# Side-chain swaps in a minibinder against a PIN domain protein

The target is a PIN domain-containing protein from Comamonadaceae, possibly a single domain of the full protein. The site is a patch of helices and neighboring loops, and the binder has 68 residues, with two helices joined by a loop.

Target sequence: MALIDLTLDTNVLLHCCNQIEIRHDSAVEFVTALLASLTNIAIDEGFDIDPAKNRSLIGSEYLSKLVPGTLPSSLISHLALTGRISIYKSSVNAQLAKKLNQLVTNKRDRTFVKVCSNSSGKVMVSHDFRDFSASKRKTLNNIFSIAILEADACTSQL

Starting binder: MRRRRRRRRRRAEMEKEFKKEVKKFLKALKKLRKKNPGNGNFTSPEVRKLFSDFLDDLEEIKEEFEEA

Folding the sequences together gives this model.
């Protein structure tokens, strides 16, 4: 069964534009495979491709960090225009939020976790190995039922 | 049960066509990167056109299999 949707961390997209990055090739292959699939990306409420209208936290991250006219920016635009963005809440209950604050220090990374935990696919693709170290990925799986994968590991699920 | 089997075949055929397009795109991209190092940043007109054509081809494949 192909993955319904996934939460896509910005660093994977940035690696597509950095040829000296060790994970550059796997990021490009992943993004290309994602385009050539039926899988959606999960974004929080308030998303709009028009930066002036966008209120989404993940949307703001993409719009501020991705260079217009590049593969990653074009990916997001294409998925938005073809109805391939799934919208989810960026909040969890207070008990889970407290645990997440203790485990993941970066507010942006916590937003991605919360959206992923609310998503249908419960899969995040990320190349962040500090906030999402191997042990933290296991703990996040136990607490939030999410899988945090590298791009090459996720490509086969598309 | 027979309808589910036929839909799996059609989806599998579509996915096969997608994989062909992915291989073509990645091969062409590799050539463009060797030709001009700036193509590795996905900002050049050549890469943008290659990507645009790739997206168009994917949508045509999707439409063919959804309407058939």
């Amino acid at each position: 069964m192909a993955l319904i949707d996934l939460t896509l961390d910005t660093n994977v997209l940035l690696h597509c534009c950095n040829q000296i990055e060790i994970r550059h090739d796997s990021a490009v292959e992943f993004v290309t495979a994602l385009l050539a699939s039926l899988t959606n990306i999960a974004i929080d409420e308030g998303f709009d491709i028009d930066p002036a209208k966008n209120r989404s936290l993940i949307g703001s991250e993409y719009l501020s960090k991705l260079v217009p006219g590049t593969l990653p920016s074009s990916l997001i635009s294409h998925l938005a225009l073809t109805g391939r963005i799934s919208i989810y809440k960026s909040s969890v209950n207070a008990q889970l939020a407290k645990k997440l604050n203790q485990l993941v220090t970066n507010k942006r990374d916590r937003t991605f976790v919360k959206v992923c935990s609310n998503s249908s696919g419960k899969v995040m693709v990320s190349h962040d190995f500090r906030d999402f170290s191997a042990s933290k990925r296991k703990t996040l799986n136990n607490i939030f039922s999410i899988a945090i994968l590298e791009a090459d590991a996720c490509t086969s699920q598309l | 049960m027979r309808r589910r089997r036929r839909r799996r075949r059609r989806r599998a055929e579509m996915e096969k066509e997608f994989k062909k397009e992915v291989k073509k795109f990645l091969k062409a991209l590799k050539k463009l990167r060797k030709k001009n190092p700036g193509n590795g940043n996905f900002t050049s007109p050549e890469v943008r056109k290659l990507f645009s054509d790739f997206l168009d081809d994917l949508e045509e494949i999707k439409e063919e299999f959804e309407e058939a």

Initially, binder helix 1 runs past target L38, A36, T32 and D25, while helix 2 faces target L35, L71, S74 and H78. However reasonable they look, all the structures and binding effects here are computed, not measured.

Each trial modifies the running best and is compared with it. Residues marked "target" belong to the target, and all others are the binder's.

## Trial 1: L26I

When L26I is applied, predicted binding to the target weakens. Both side chains rest against target T32 from helix 1, but elsewhere F18 loses target S37 and E59 loses its hydrogen bond and packing with target H78. Isoleucine branches closer to the backbone, which may subtly change how the helix sits. The starting design remains the running best.

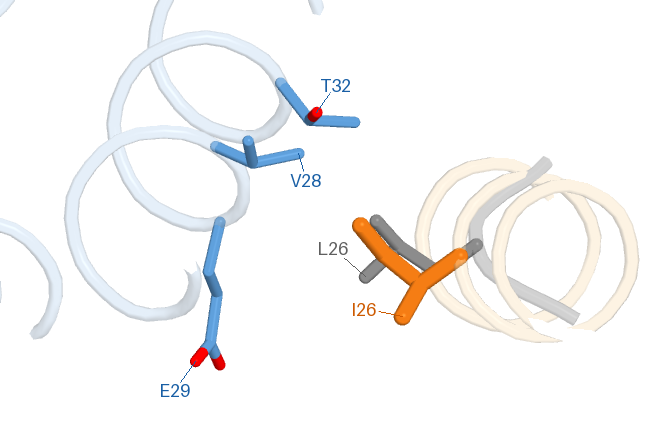
L26I beside target V28, E29 and T32, with the old side chain gray, the new one orange and target residues blue. Throughout, dashed lines are the polar contacts of just the one model drawn; only those that persist from model to model count as bonds in the text.

## Trial 2: R11N, E15L, F42L, F51L

When you put R11N, E15L, F42L and F51L into the binder, predicted affinity rises. On helix 1, N11 settles against target L38, which arginine only grazes, and L15 covers target S37 and L38, where glutamate has no stable contact. Pairing leucine with leucine plausibly buries nonpolar surface.

Meanwhile, loop residue 42 gives up its packing against target V28 and L71, and L51 keeps target L71 and S74 but loses target L35. No single swap can take the credit, and all four carry forward.

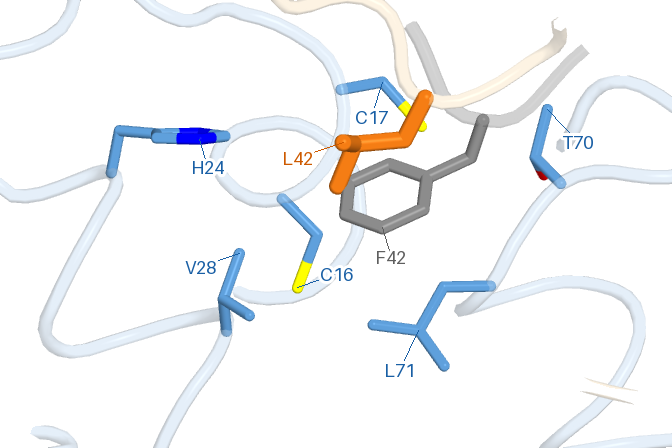
F42L with target C16, C17, H24, V28, T70 and L71.

## Trial 3: F18I, L26Q, R33S, G40Y

The F18I, L26Q, R33S, G40Y variant shows far poorer predicted binding, with no reliable bound arrangement. Serine cannot reproduce the salt bridge from R33 to target D25, and tyrosine may crowd the loop where G40 skims target C16 through Q19. The residues lying against target A36 and T32 change too, so the cause stays open.

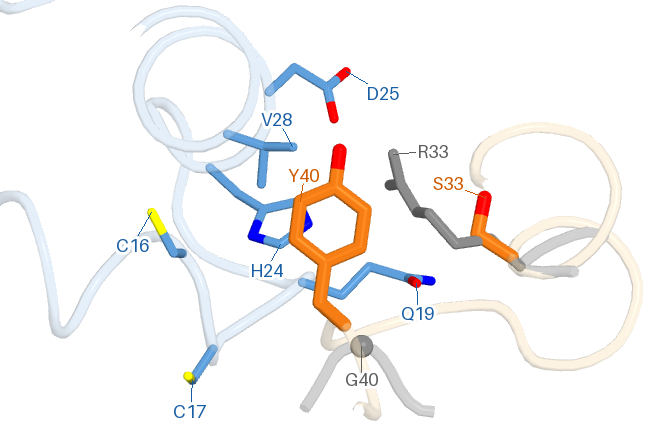
G40Y and R33S overlaid on the earlier pose, near target C16, C17, Q19, H24, D25 and V28.

## Trial 4: L15Y

Predicted binding by the L15Y variant trails that of the running best by a wide margin, and the binder can no longer be placed with confidence. This lone swap shows that position 15 is sensitive. Leucine fits against target S37 and L38, and a longer, rigid ring with a polar tip probably suits that spot poorly.

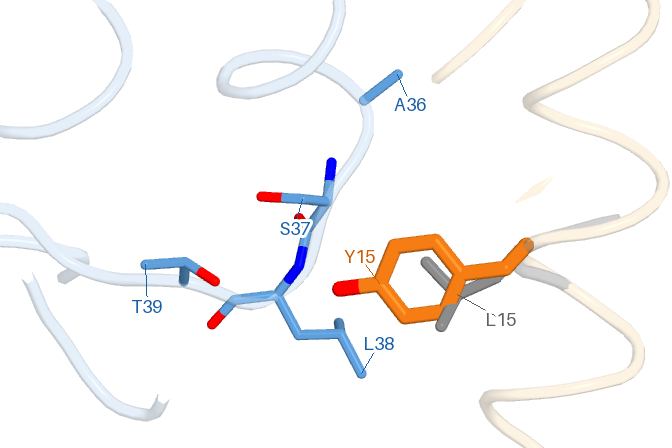
L15Y overlaid on the earlier pose, beside target A36, S37, L38 and T39.

## Trial 5: N11F, L15T, L51H, L58Y

Once N11F, L15T, L51H and L58Y are introduced, the modelled interaction weakens sharply, leaving no trustworthy complex. Threonine and histidine bring polarity where leucines meet target L38 and L71, respectively. The swaps at 11 and 58 add bulky rings beside target L38 and L35. Either kind of change could spoil the fit.

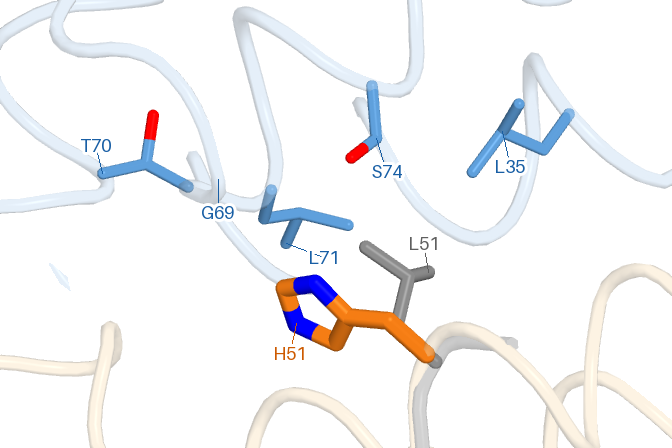
L51H overlaid on the earlier pose, with target L35, G69, T70, L71 and S74.

## Trial 6: L15I, L51E, F54Y, L55V

For the L15I, L51E, F54Y, L55V mutant, predicted target binding is greatly diminished. The binder shifts: Y54 hydrogen-bonds to target T32, E51 meets target T70, and V55 sits on target S74 instead of target L35 and H78.

Helix 1 gains contacts through M14 and F18, but N11 and I15 come off target L38, and F25 and L26 leave target T32. A charge near target L71 may encourage the move, and the new contacts apparently fail to compensate.

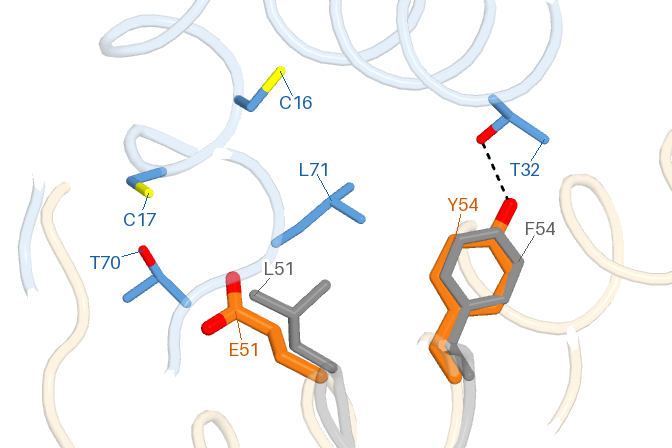
L51E and F54Y with target C16, C17, T32, T70 and L71, the old binder overlaid on the new pose.

## Trial 7: L15Q, F18Y, L29Q, R48F

When L15Q, F18Y, L29Q and R48F are applied, the hold on the target is expected to weaken greatly. Y18 still lies against target A36, and positions 29 and 48 stay marginal. The clearest loss is at 15, where glutamine only brushes target S37 and L38. Replacing L29 with a polar residue might also loosen the binder's own core.

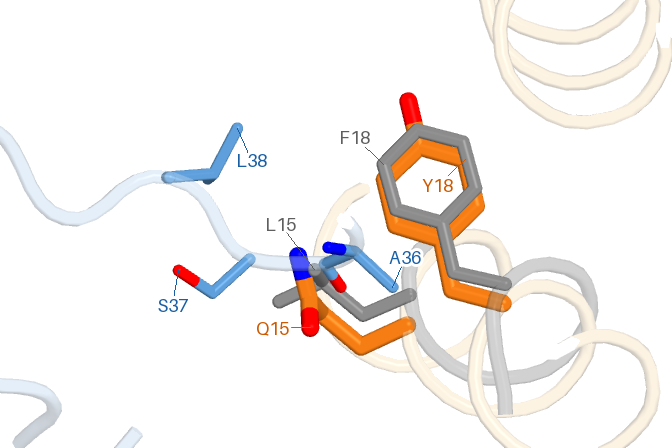
L15Q and F18Y beside target A36, S37 and L38.

## Trial 8: F25Y, L26I, R48Y, L51Y

When you put F25Y, L26I, R48Y and L51Y into the binder, computed affinity falls steeply and no dependable pose emerges. L26I is already unfavorable alone in the starting design. The tyrosines at 25 and 51 may add to that by burying unpaired hydroxyls near target T32 and L71, whereas R48 has little contact to lose.

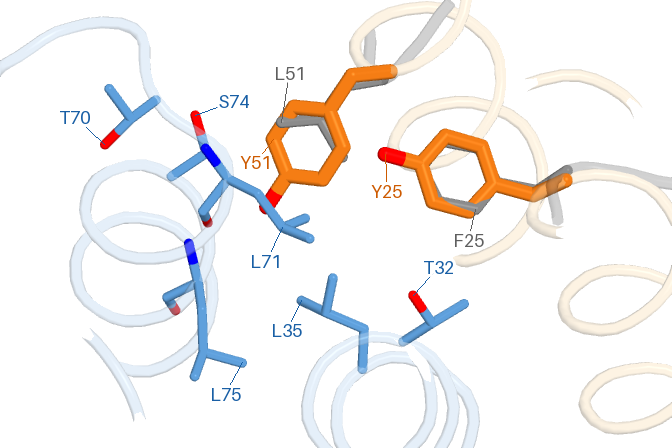
L51Y and F25Y overlaid on the earlier pose, with target T32, L35, T70, L71, S74 and L75.

## Trial 9: L15F, F18K, L51S, L58F

The L15F, F18K, L51S, L58F variant shows much poorer modelled binding, and its placement is uncertain. A ring at 15 echoes trial 4, while serine at 51 is probably too small and polar to cover target L71. Added charge at 18 and bulk at 58, both beside target A36, may also contribute.

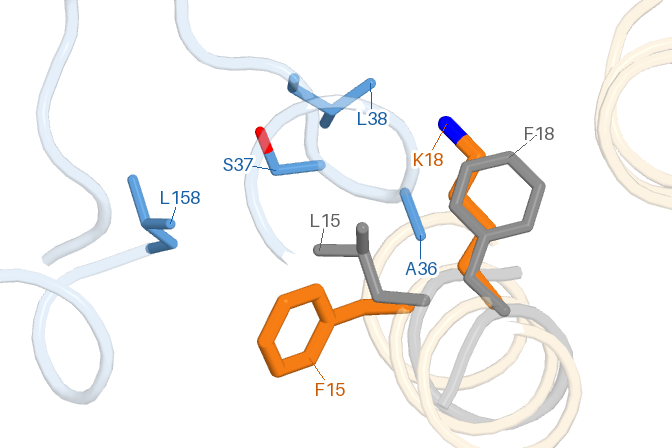
L15F and F18K overlaid on the earlier pose, near target A36, S37, L38 and L158.

## Trial 10: R33I, G40M, T43I, L51I

Predicted binding by the R33I, G40M, T43I, L51I variant falls far behind that of the running best, with no convincing pose to inspect. Isoleucine at 33 cannot pair with target D25, and at 51 it reshapes the surface meeting target L71 and S74. G40 and T43 hardly reach the target, though replacing them could alter the loop's shape.

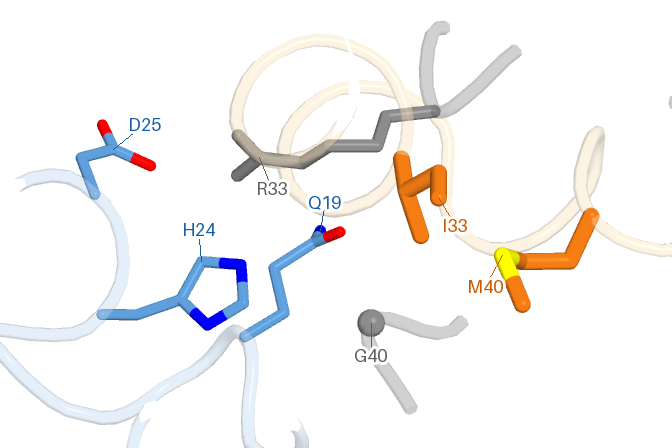
G40M and R33I overlaid on the earlier pose, beside target Q19, H24 and D25.

## Trial 11: E59L

Once E59L is introduced, the predicted interaction strengthens. In the running best, this helix 2 glutamate only grazes target H78 and T82, whereas leucine lies against target H78. A histidine ring offers a packing surface as well as hydrogen bonds, and leucine can probably use it without the cost of stripping water from a charge. The G40 backbone also gains a hydrogen bond to target Q19. E59L carries forward.

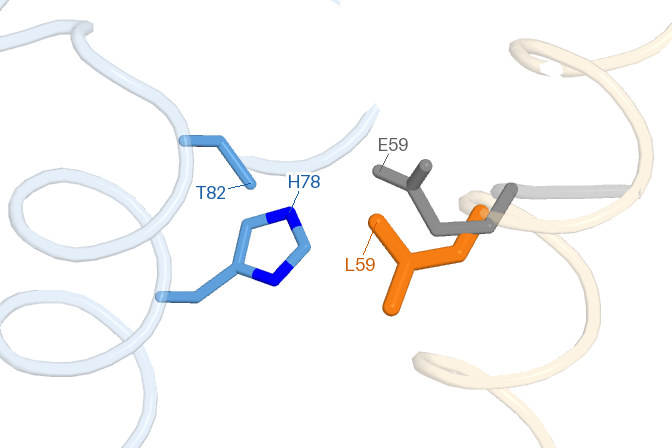
E59L beside target H78 and T82.

## Trial 12: N11M, F25L, T43H, R48E

For the N11M, F25L, T43H, R48E mutant, computed target binding is severely diminished, and no bound geometry is credible. F25L removes the ring resting on target T32, and N11M lengthens the side chain meeting target L38. T43 and R48 merely skirt target P68 through T70, so the helix 1 swaps are tempting suspects, but none is isolated.

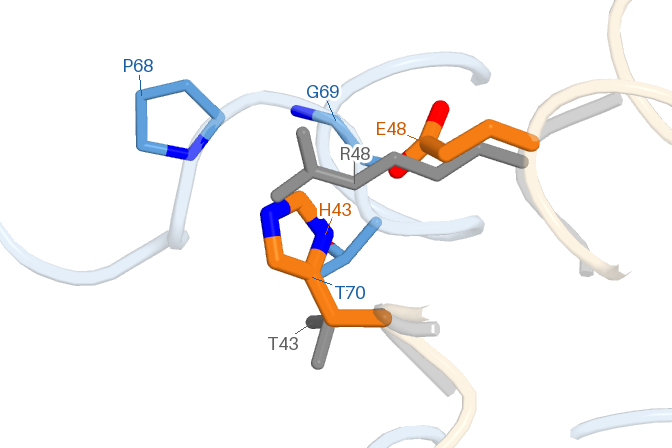
T43H and R48E overlaid on the earlier pose, with target P68, G69 and T70.

## Trial 13: F18N, R33K, N39Q, L55M

When F18N, R33K, N39Q and L55M are applied, contact with the target is predicted to strengthen. N18 stays against target A36 and adds a hydrogen bond to its backbone, which a phenylalanine side chain cannot do. K33 trades the salt bridge with target D25 for a hydrogen bond to target H24 and contact with target Q19, which the Q39 backbone now hydrogen-bonds in place of G40.

Flexible M55 keeps target L35 and H78 while reaching target S74. Elsewhere, L51 gains target T70 and K62 gains target T82, though L26 and F54 leave target T32. The four swaps carry forward as a set.

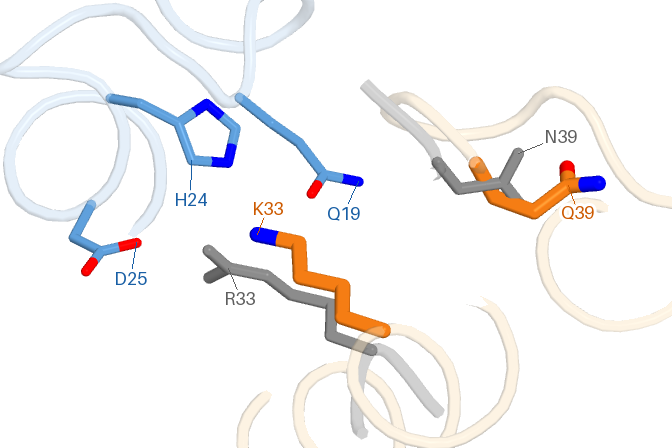
R33K and N39Q with target Q19, H24 and D25.

## Trial 14: G40F, L51Y, L58F, L59V

When you put G40F, L51Y, L58F and L59V into the binder, expected affinity drops sharply. F40 engages target Q19 as Q39 loses its bond there, and F58 adds target A36. However, Y51 loses target S74, and the shorter V59 no longer holds target H78. That last loss fits trial 11, and suggests that extra contacts elsewhere need not replace a well-placed one.

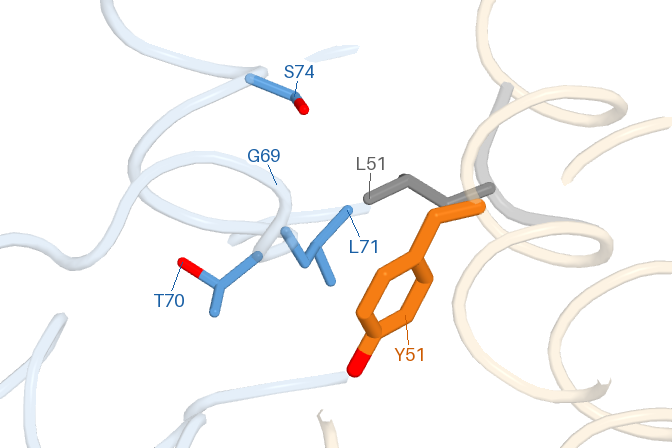
L51Y beside target G69, T70, L71 and S74.

## Trial 15: K62R

The K62R variant shows essentially unchanged predicted binding. Arginine keeps lysine's contact with target T82 and adds a hydrogen bond to its backbone. At the interface's edge, that bond may be worth little more than one to water. The running best keeps K62.

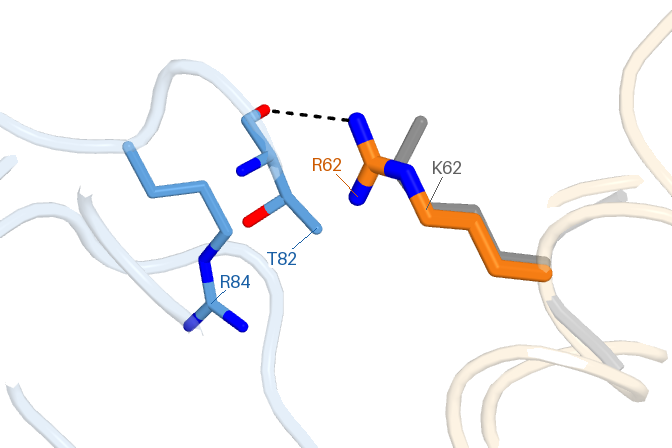
K62R near target T82 and R84.

## Trial 16: L15M, L42D, R48E, M55A

Modelled binding by the L15M, L42D, R48E, M55A variant lags far behind that of the running best. Two peripheral positions gain contacts: D42 hydrogen-bonds to target Q19, and E48 meets target G69. But A55 gives up target L35 and S74 and scarcely reaches target H78, M15 loses target S37, and L51 loses target S74. Thinner packing along the helices probably outweighs the gains.

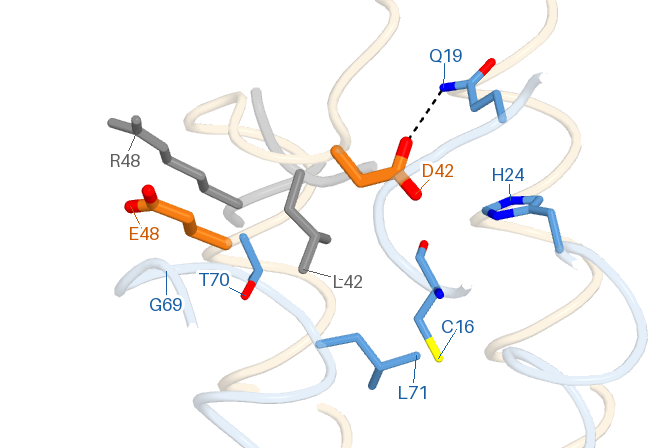
L42D and R48E with target C16, Q19, H24, G69, T70 and L71.

## Trial 17: N18L, Q39P, R48K, L58K

Once N18L, Q39P, R48K and L58K are introduced, the computed interaction becomes much weaker. L18 cannot keep the hydrogen bond to target A36, and P39 exchanges the backbone bond to target Q19 for contact with target I20. K48 remains marginal.

K58 hydrogen-bonds to target H78, but brings a positive charge beside nonpolar target L35 and close to positive target R84. Repulsion and lost hydrogen bonds are both plausible costs.

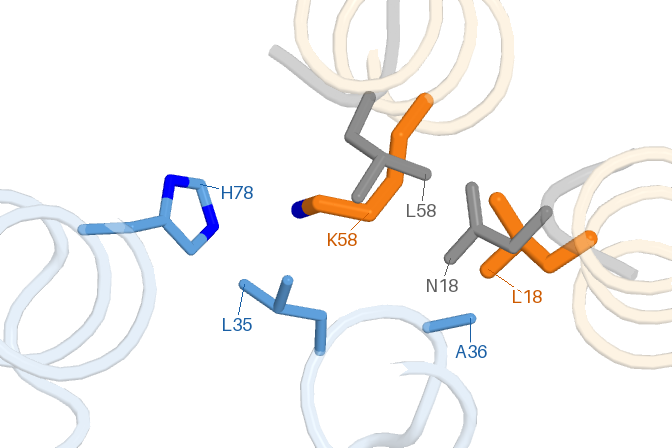
L58K and N18L beside target L35, A36 and H78.

## Trial 18: N41A

For the N41A mutant, predicted target binding is roughly preserved. In the loop, asparagine rests against target C17, while alanine only skims target C17 and T70. R48 gains contact with target G69, so either the changes offset each other or N41 contributes little. The swap is not kept.

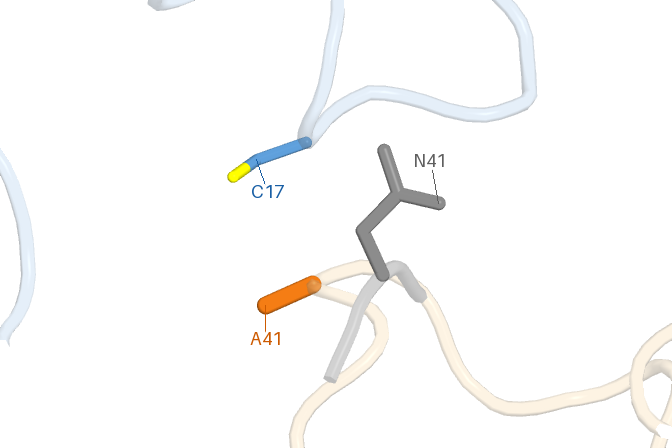
N41A beside target C17, the old binder overlaid on the new pose.

## The final design and what this target wants

The overall best comes from trial 13. It carries R11N, E15L, F18N, R33K, N39Q, F42L, F51L, L55M and E59L, has a confidently modelled interface, and is predicted to bind far better than the start.

Final binder: MRRRRRRRRRNAEMLKENKKEVKKFLKALKKLKKKNPGQGNLTSPEVRKLLSDFMDDLLEIKEEFEEA

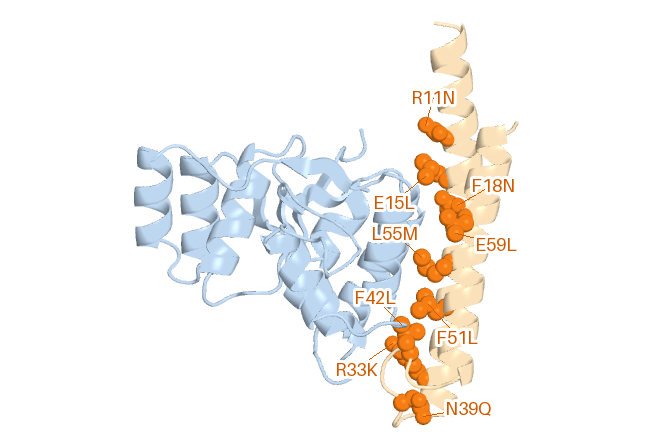
The final complex, with the target pale blue, the binder pale orange and side chains that differ from the start as orange spheres.

The predictions favor medium-sized nonpolar side chains along helix 2: leucine at 51, 58 and 59 and methionine at 55, together covering target L35, T70, L71, S74 and H78. On helix 1 they favor leucine at 15 against target S37 and L38, with N11 alongside and V22 and F25 on target T32. Single swaps support the leucines at 15 and 59, while the rest is inferred from contacts and grouped swaps.

Polar residues appear to suit places where they find partners: N18 at the backbone of target A36, K33 at target H24, and the Q39 backbone at target Q19. Positions 41 and 62 tolerate the alternatives tried.

The predictions argue against tyrosine at 15 and isoleucine at 26. Less directly, they disfavor polar residues at 51, shorter side chains at 55 or 59, and bulky rings or positive charge at 58. Above all, they favor keeping the nonpolar packing of both helices over trading it for an extra hydrogen bond.